Q: How can a binder satisfy a protein surface where aromatic rings lie among acidic and basic side chains? Rings favor close packing, while charges are costly to bury without a partner. The target is the protein with UniProt accession A3DCH1, and the binder is a nanobody.

Target sequence: NDLLYERTFDEGLCFPWHTCEDSGGKCDFAVVDVPGEPGNKAFRLTVIDKGQNKWSVQMRHRGITLEQGHTYTVRFTIWSDKSCRVYAKIGQMGEPYTEYWNNNWNPFNLTPGQKLTVEQNFTMNYPTDDTCEFTFHLGGELAAGTPYYVYLDDVSLYDP

Starting nanobody: QLQLVESGGGLVQPGGSLRLSCEASGRTFSSYAMGWYRQAPGKQRELVAFISSGGSTNYADSVKGRFTISRDNAKNTVYLQMNSLRPEDTAIYYCAKDRGTPWGSEDYWGKGTPVTVSS

Structure prediction before any mutation:
């Protein structure tokens, strides 16, 4: 059972994925064809201004409930046309902003021309929480020289 | 301070149309992404339509093809054009600027504008 409403983007739809800008960050989005892969589409984030902070540019999916004691599989494919970093996390969208998964607090490095596929498990050891989001931070020190693109595809949050 | 005021709600028959407005005051809103949300009795508030600062939009499947979000930066106003309304669209509709910080700032919400779709 997958917790994400939109995972492949292949029909040109991206809701509820959306962007967030803060502290001078600027970005936009589109669903685009993946070159060389007929029928495959991806969510493309345009990073226009990195802003002051890592969270100044985000793409995110809200409306997630994590149930205590469940082990989830997080999977996504992500790439960029520039060398940049991305901080990915699943956690509360409001105070106290507890992060239930965040790759042990380590951003992922993206190398131009190279798709990165991530697949990890985590167990929800906290009480059941219906205030969660899956978000990617791309602002501040994470960013490359703007403007540039970051692509997300085949994103999943699976509860077996 | 940013202040948001929704208007345009009311009672309408199924199949009818309404245009909601969200007027911002206190600062220029052209630098912000904005959303329309709705909350029906006994349900959680849900995002219905989103417009980025650059004008890109997305919509919940339940309203796609029927609702259109747009903005007029000269008037500091975001609109939600709602066509082909159905009884399940009955809710209080809110516009909001969602702050992007993970440390929680109060989202700016209007007081809401009620929409009732009933024969």
């Amino acid at each position: 059972n997958d917790l994400l409403y939109e995972r492949t983007f292949d029909e040109g739809l991206c809701f509820p994925w959306h962007t967030c800008e803060d502290s001078g960050g600027k970005c936009d989005f589109a669903v685009v064809d993946v070159p060389g892969e007929p029928g495959n589409k991806a969510f493309r984030l345009t990073v226009i201004d990195k802003g002051q902070n890592k969270w100044s540019v985000q793409m995110r999916h809200r409306g997630i409930t994590l149930e205590q004691g469940h082990t989830y599989t997080v999977r996504f494919t992500i790439w960029s046309d520039k060398s940049c970093r991305v901080y990915a996390k699943i956690g509360q969208m409001g105070e106290p902003y507890t992060e239930y998964w965040n790759n042990n607090w380590n951003p992922f490095n993206l190398t131009p021309g190279q798709k990165l596929t991530v697949e990890q498990n985590f167990t929800m050891n906290y009480p059941t929480d219906d205030t969660c989001e899956f978000t990617f931070h791309l602002g501040g020190e994470l960013a490359a020289g703007t403007p540039y693109y970051v692509y997300l595809d085949d994103v999943s949050l699976y509860d077996p | 301070q940013l202040q948001l005021v929704e208007s345009g709600g009311g009672l309408v028959q199924p199949g009818g149309s309404l245009r909601l407005s969200c007027e911002a005051s206190g600062r220029t809103f052209s630098s912000y992404a904005m959303g329309w949300y709705r909350q029906a009795p006994g349900k959680q508030r849900e995002l219905v339509a989103f417009i980025s600062s650059g004008g890109s939009t997305n919509y919940a499947d339940s309203v796609k093809g029927r609702f259109t979000i747009s903005r007029d930066n000269a008037k500091n106003t975001v609109y939600l054009q709602m066509n082909s309304l159905r009884p399940e669209d009955t809710a209080i509709y809110y516009c909001a600027k969602d702050r992007g910080t993970p440390w929680g700032s109060e989202d700016y919400w209007g007081k809401g504008t009620p929409v009732t779709v009933s024969s």

A: It needs to match both shape and polarity. All structures here, and all verdicts on whether a substitution helps, harms or leaves binding alone, are computed rather than measured. Numbering is sequential along each chain, without an antibody scheme.

Q: What comes of the nanobody substitutions Arg27Phe, in the CDR1 loop, and Thr101Tyr and Trp103His, in CDR3?

A: Predicted binding stays just as poor. Neither design settles into a reliable position on the target, so contacts cannot be compared. The starting nanobody remains the parent, the best design so far and the basis for the next step.

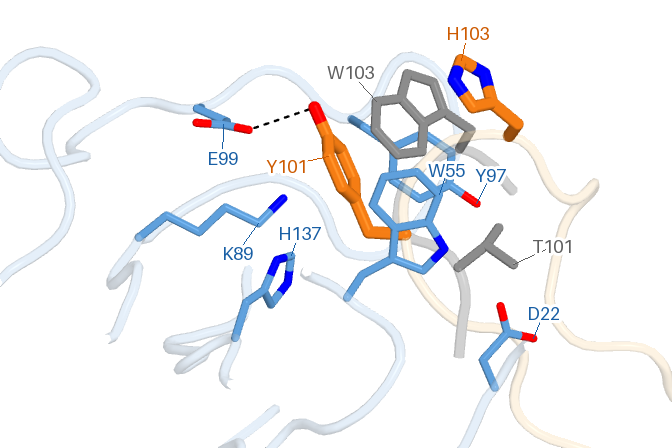
Thr101Tyr and Trp103His, with old side chains gray, new ones orange, and target residues, including Trp55 and Tyr97, blue. These views use one predicted model apiece and draw its polar contacts as dashes; the description keeps to bonds found in a majority of the models.

Q: What about Arg27Phe with Lys97Arg in CDR3?

A: The pair does no better in the prediction and is dropped. Lys97Arg keeps the positive charge, and the binder's placement remains uncertain.

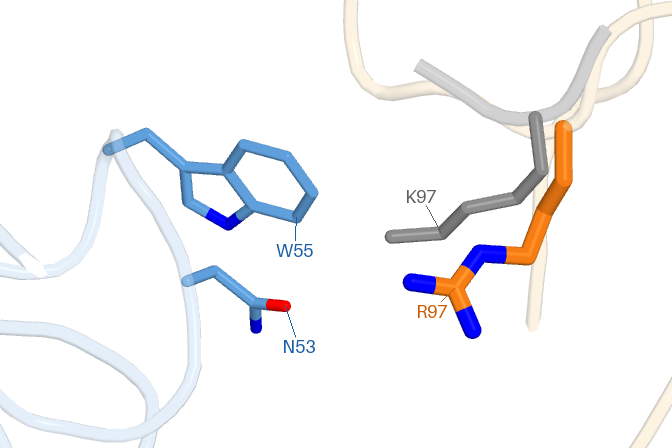
Lys97Arg near target Asn53 and Trp55, with the parent overlaid on the new pose.

Q: And Arg27Phe with Asn58His in CDR2?

A: This variant is predicted to bind as poorly as the parent, which stays. Exchanging an amide for an imidazole ring brings no trustworthy interface.

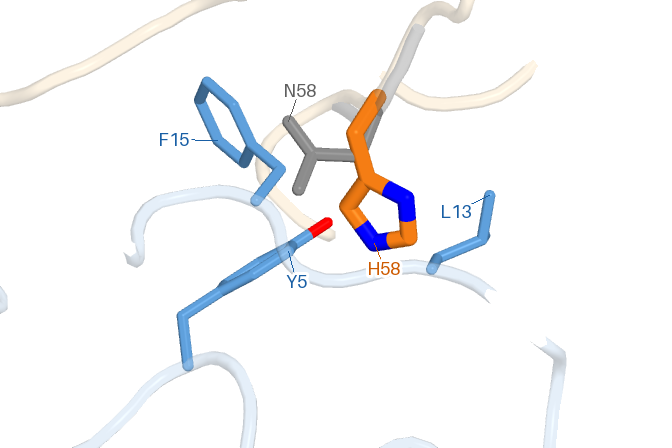
Asn58His near target Tyr5, Leu13 and Phe15, with the parent overlaid.

Q: How does Arg27Phe fare with Glu106Pro in CDR3?

A: Predicted affinity does not improve, and neither substitution is kept. Proline removes a charge and restricts the backbone, but the model still cannot place the binder reliably.

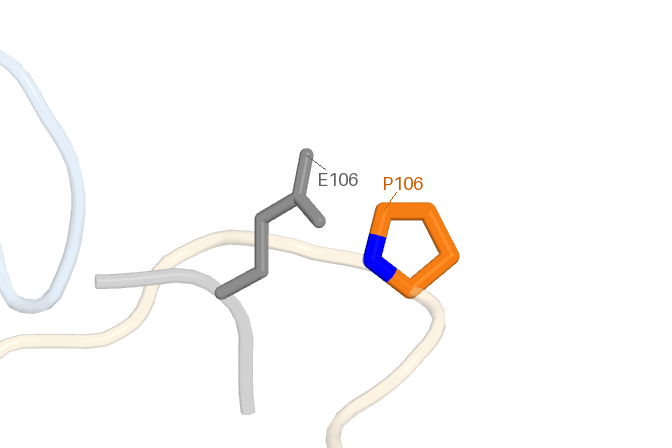
Glu106Pro, with the parent overlaid and no target residue near enough to draw.

Q: Suppose Arg27Phe comes with Glu106Leu instead?

A: The prediction is equally poor, so the parent stands. With a hydrophobic leucine there, the binding arrangement is still unresolved.

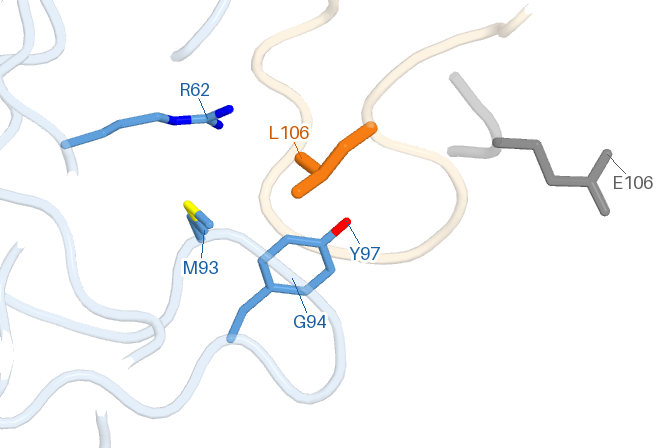
Glu106Leu near target Arg62, Met93 and Tyr97, with the parent overlaid.

Q: What about Arg27Phe and Gly35Ser in CDR1, with Thr101Ser and Trp103Tyr in CDR3?

A: This design is predicted to bind better and becomes the parent. It adopts a credible position, with binder Ser101 against target Trp55 and binder Tyr103 against target Tyr97. The binder's Phe27 and Ser35 make no consistent contact with the target. They might shape the loops, but this step cannot assign credit to any one substitution.

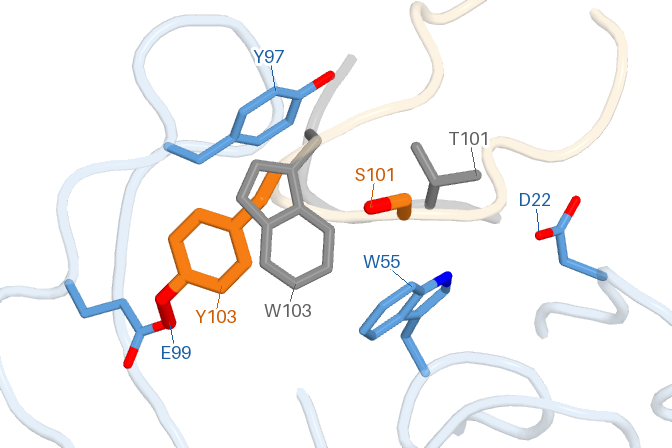
Thr101Ser and Trp103Tyr with target Asp22, Trp55, Tyr97 and Glu99.

Q: What follows from Ala33Ser in CDR1 and Asn58Thr in CDR2?

A: Predicted affinity is higher, and both carry forward. Binder Asn58 lies against target Phe15 and Phe29 and hydrogen-bonds to the backbone of target Trp17. Threonine keeps the Phe29 contact and bonds to the Phe15 backbone instead. Its hydroxyl and methyl groups plausibly suit a spot where exposed backbone adjoins a ring.

Binder Ser33, like the alanine, only grazes target Thr19 and Glu21, and now brushes Cys20 too. Either substitution could contribute.

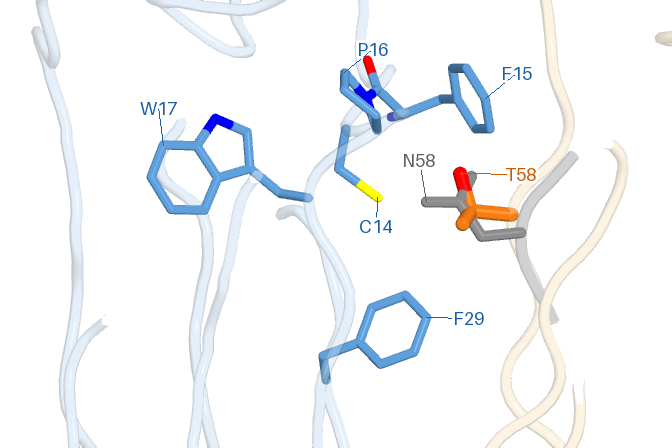
Asn58Thr with target Phe15, Trp17 and Phe29.

Q: How do Tyr103Trp and Ser105Ile, both in CDR3, compare?

A: They come out about level in the prediction, and the parent stays. Binder Tyr103 and Ser105 only skim target Tyr97 in this parent. The larger tryptophan rests against that ring, while the isoleucine's backbone hydrogen-bonds to the backbone of target Met93. Binder Asp98 also meets target Cys20, and the backbone of binder Gly100 bonds to target Asp22 and Trp55. The contacts do not explain the lack of gain.

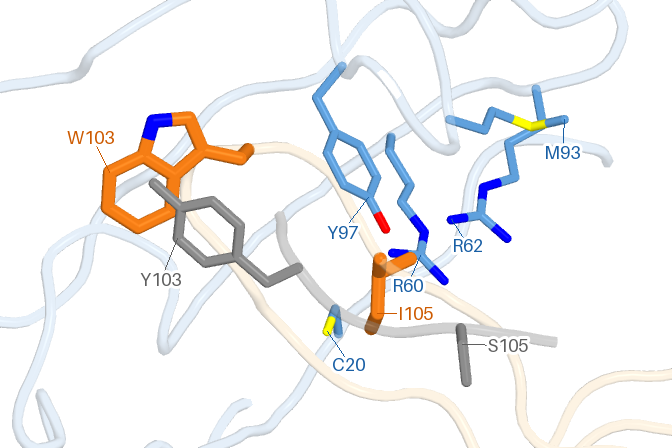
Ser105Ile and Tyr103Trp near target Arg60, Arg62, Met93 and Tyr97, with the parent overlaid.

Q: And Ser101Thr with Tyr103Trp?

A: Predicted affinity is about the same, so this return to the starting residues is not adopted. Where binder Ser101 leans on target Trp55, threonine bonds to it through its backbone and touches target Tyr97. Binder Trp103 sits more fully against Tyr97, and its backbone bonds to target Lys89. The binder's Asp98, Gly100 and Ser105 gain contacts with target Cys20, Asp22 and Arg60, respectively, again without evident benefit.

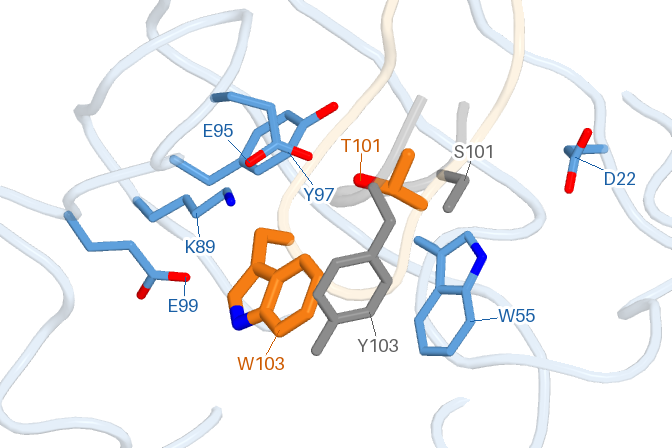
Ser101Thr and Tyr103Trp with target Trp55, Lys89 and Tyr97.

Q: What does Ser105Ile do alone?

A: It leaves predicted binding essentially unchanged and is set aside. A glancing contact with target Tyr97 becomes a hydrogen bond from the binder's backbone, which needs no particular side chain. Binder Tyr32, Gln44 and Leu47 now meet target Asp22, Asp130 and His18, respectively, but binder Ser56 loses its bond to the backbone of target Phe29. The gains and the loss may cancel.

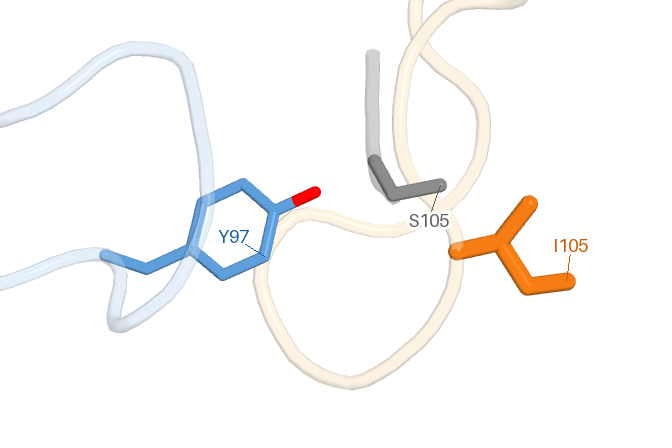
Ser105Ile beside target Tyr97, with the parent overlaid.

Q: What happens with Ser101Thr, Tyr103Trp and Ser105Glu?

A: The combination is predicted to destabilize the complex and is discarded. The parent's contacts with target Trp55 and Tyr97 give way to an uncertain placement. Since the first two substitutions are neutral together, Ser105Glu is implicated. Perhaps its carboxylate is costly to bury, or is repelled by target Asp22.

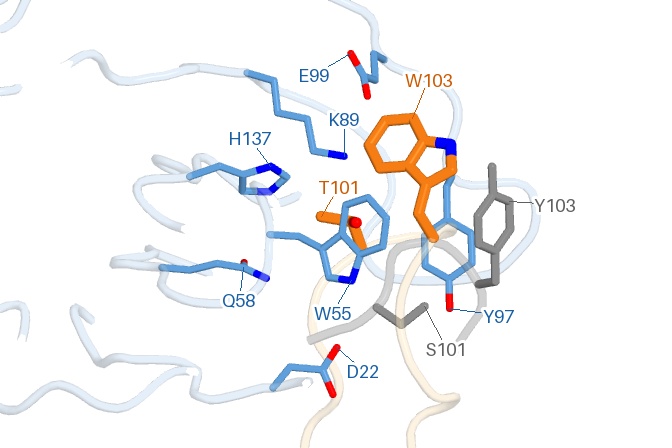
Ser101Thr and Tyr103Trp with target Asp22, Trp55, Gln58 and Tyr97.

Q: And Gly100Ser in CDR3, with Ser101Thr and Tyr103Trp?

A: This set comes out ahead in the prediction and is the new parent. Binder Gly100 offers just a backbone hydrogen bond to target Gln58. Serine bonds through its backbone to target Asp22, and through its hydroxyl to target Asp22, Ser23 and Trp55.

Binder residue 101 trades packing against target Trp55 for packing and a hydrogen bond with target Tyr97, a ring that binder Trp103 also presses against. Binder Asp98 gains contact with target Cys20, while binder Pro102 leaves Trp55. Because the other two substitutions are neutral as a pair, Gly100Ser makes the difference in this background, probably by bringing a small hydroxyl to a polar patch.

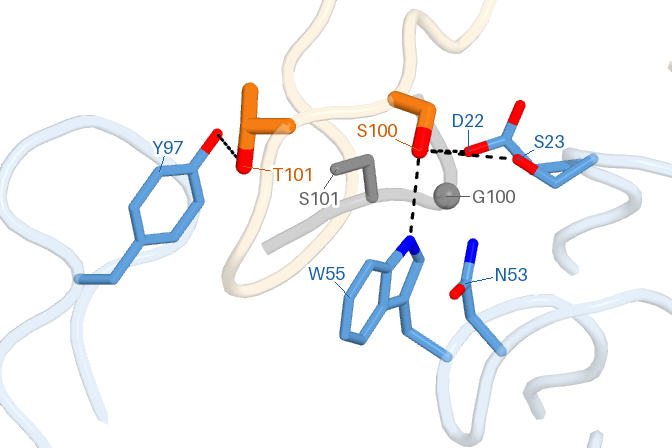
Gly100Ser and Ser101Thr near target Asp22, Ser23, Trp55 and Tyr97, with the parent overlaid.

Q: What about Ser31Asp in CDR1, with Asp98Glu, Ser105Thr and Asp107Glu in CDR3?

A: Together they are predicted to stabilize the complex, and all are kept. Binder Asp98 forms a salt bridge with target Arg60. Glutamate, one methylene longer, reaches target Arg62 as well and stays against target Cys20. Binder Ser105 lightly touches its surroundings, whereas threonine fits against target Asp22 and bonds through its backbone to target Tyr97.

Binder Glu107 preserves the aspartate's salt bridge to Arg62, and binder residue 31 still only grazes target Glu21. Binder Ser100 gives up its backbone bond to Asp22 and its bond to target Trp55. Longer reach at 98 and a snugger fit at 105 are plausible causes, but neither is isolated.

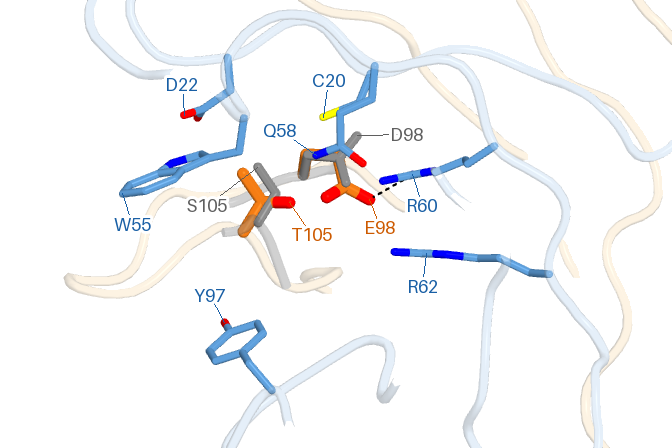
Ser105Thr and Asp98Glu with target Cys20, Asp22, Arg60, Arg62 and Tyr97.

Q: How do Tyr59Trp in CDR2 and Thr105Arg in CDR3 fare?

A: Predicted affinity is far lower, so the parent is retained. There, binder Tyr59 just brushes target Phe15, and binder Thr105 engages target Asp22 and Tyr97. The variant has no dependable placement. A long cation may crowd the site or be repelled by target Arg60 and Arg62, though the bulkier tryptophan could also be responsible.

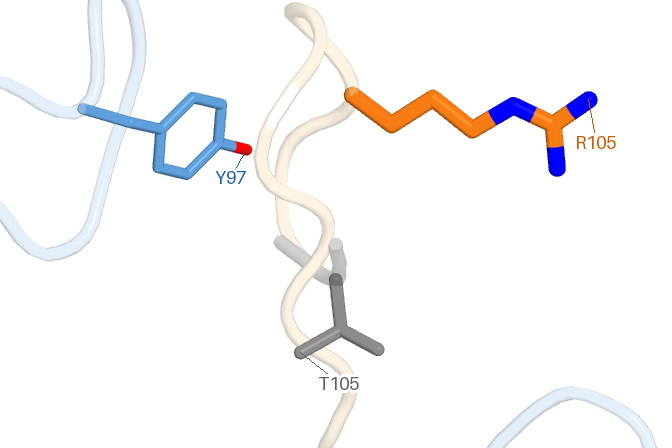
Thr105Arg beside target Tyr97, with the parent overlaid.

Q: Which design is best overall?

A: The current parent, which is predicted to bind far better than the start, with moderate confidence in its interface. It carries Arg27Phe, Ser31Asp, Ala33Ser, Gly35Ser, Asn58Thr, Asp98Glu, Gly100Ser, Ser105Thr and Asp107Glu. Its Thr101 and Trp103 match the starting sequence again.

Its sequence: QLQLVESGGGLVQPGGSLRLSCEASGFTFSDYSMSWYRQAPGKQRELVAFISSGGSTTYADSVKGRFTISRDNAKNTVYLQMNSLRPEDTAIYYCAKERSTPWGTEEYWGKGTPVTVSS

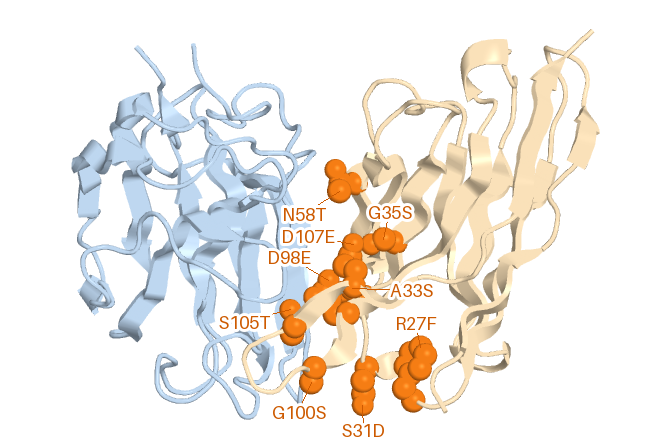
The whole final complex, with the target pale blue, the binder pale orange, and side chains that differ from the start as orange spheres.

Q: What does this target want from a binder?

A: The predictions favor a CDR3 with acidic side chains facing the target's arginines: Glu98 for Arg60 and Arg62, and Glu107 for Arg62. They also favor small hydroxyl residues, binder Ser100 and Thr105, beside target Asp22. Binder Thr101 and Trp103 cover target Tyr97, although serine and tyrosine do about as well in an earlier parent.

Elsewhere in the modelled interface, binder Ser33 and Ser53 bond to target Glu21, and binder Ser52 and Ser56 to target Asp28. Binder Phe50, Ser56 and Thr58 lie against target Phe29. From the binder's framework, Leu47 and Ala60 meet target Phe15, and Asp61 bonds to target Tyr5.

The predictions argue against charge at binder position 105, where isoleucine is tolerated, and the case is clearer for glutamate than for arginine. They also give no reason to add bulk simply to gain contacts.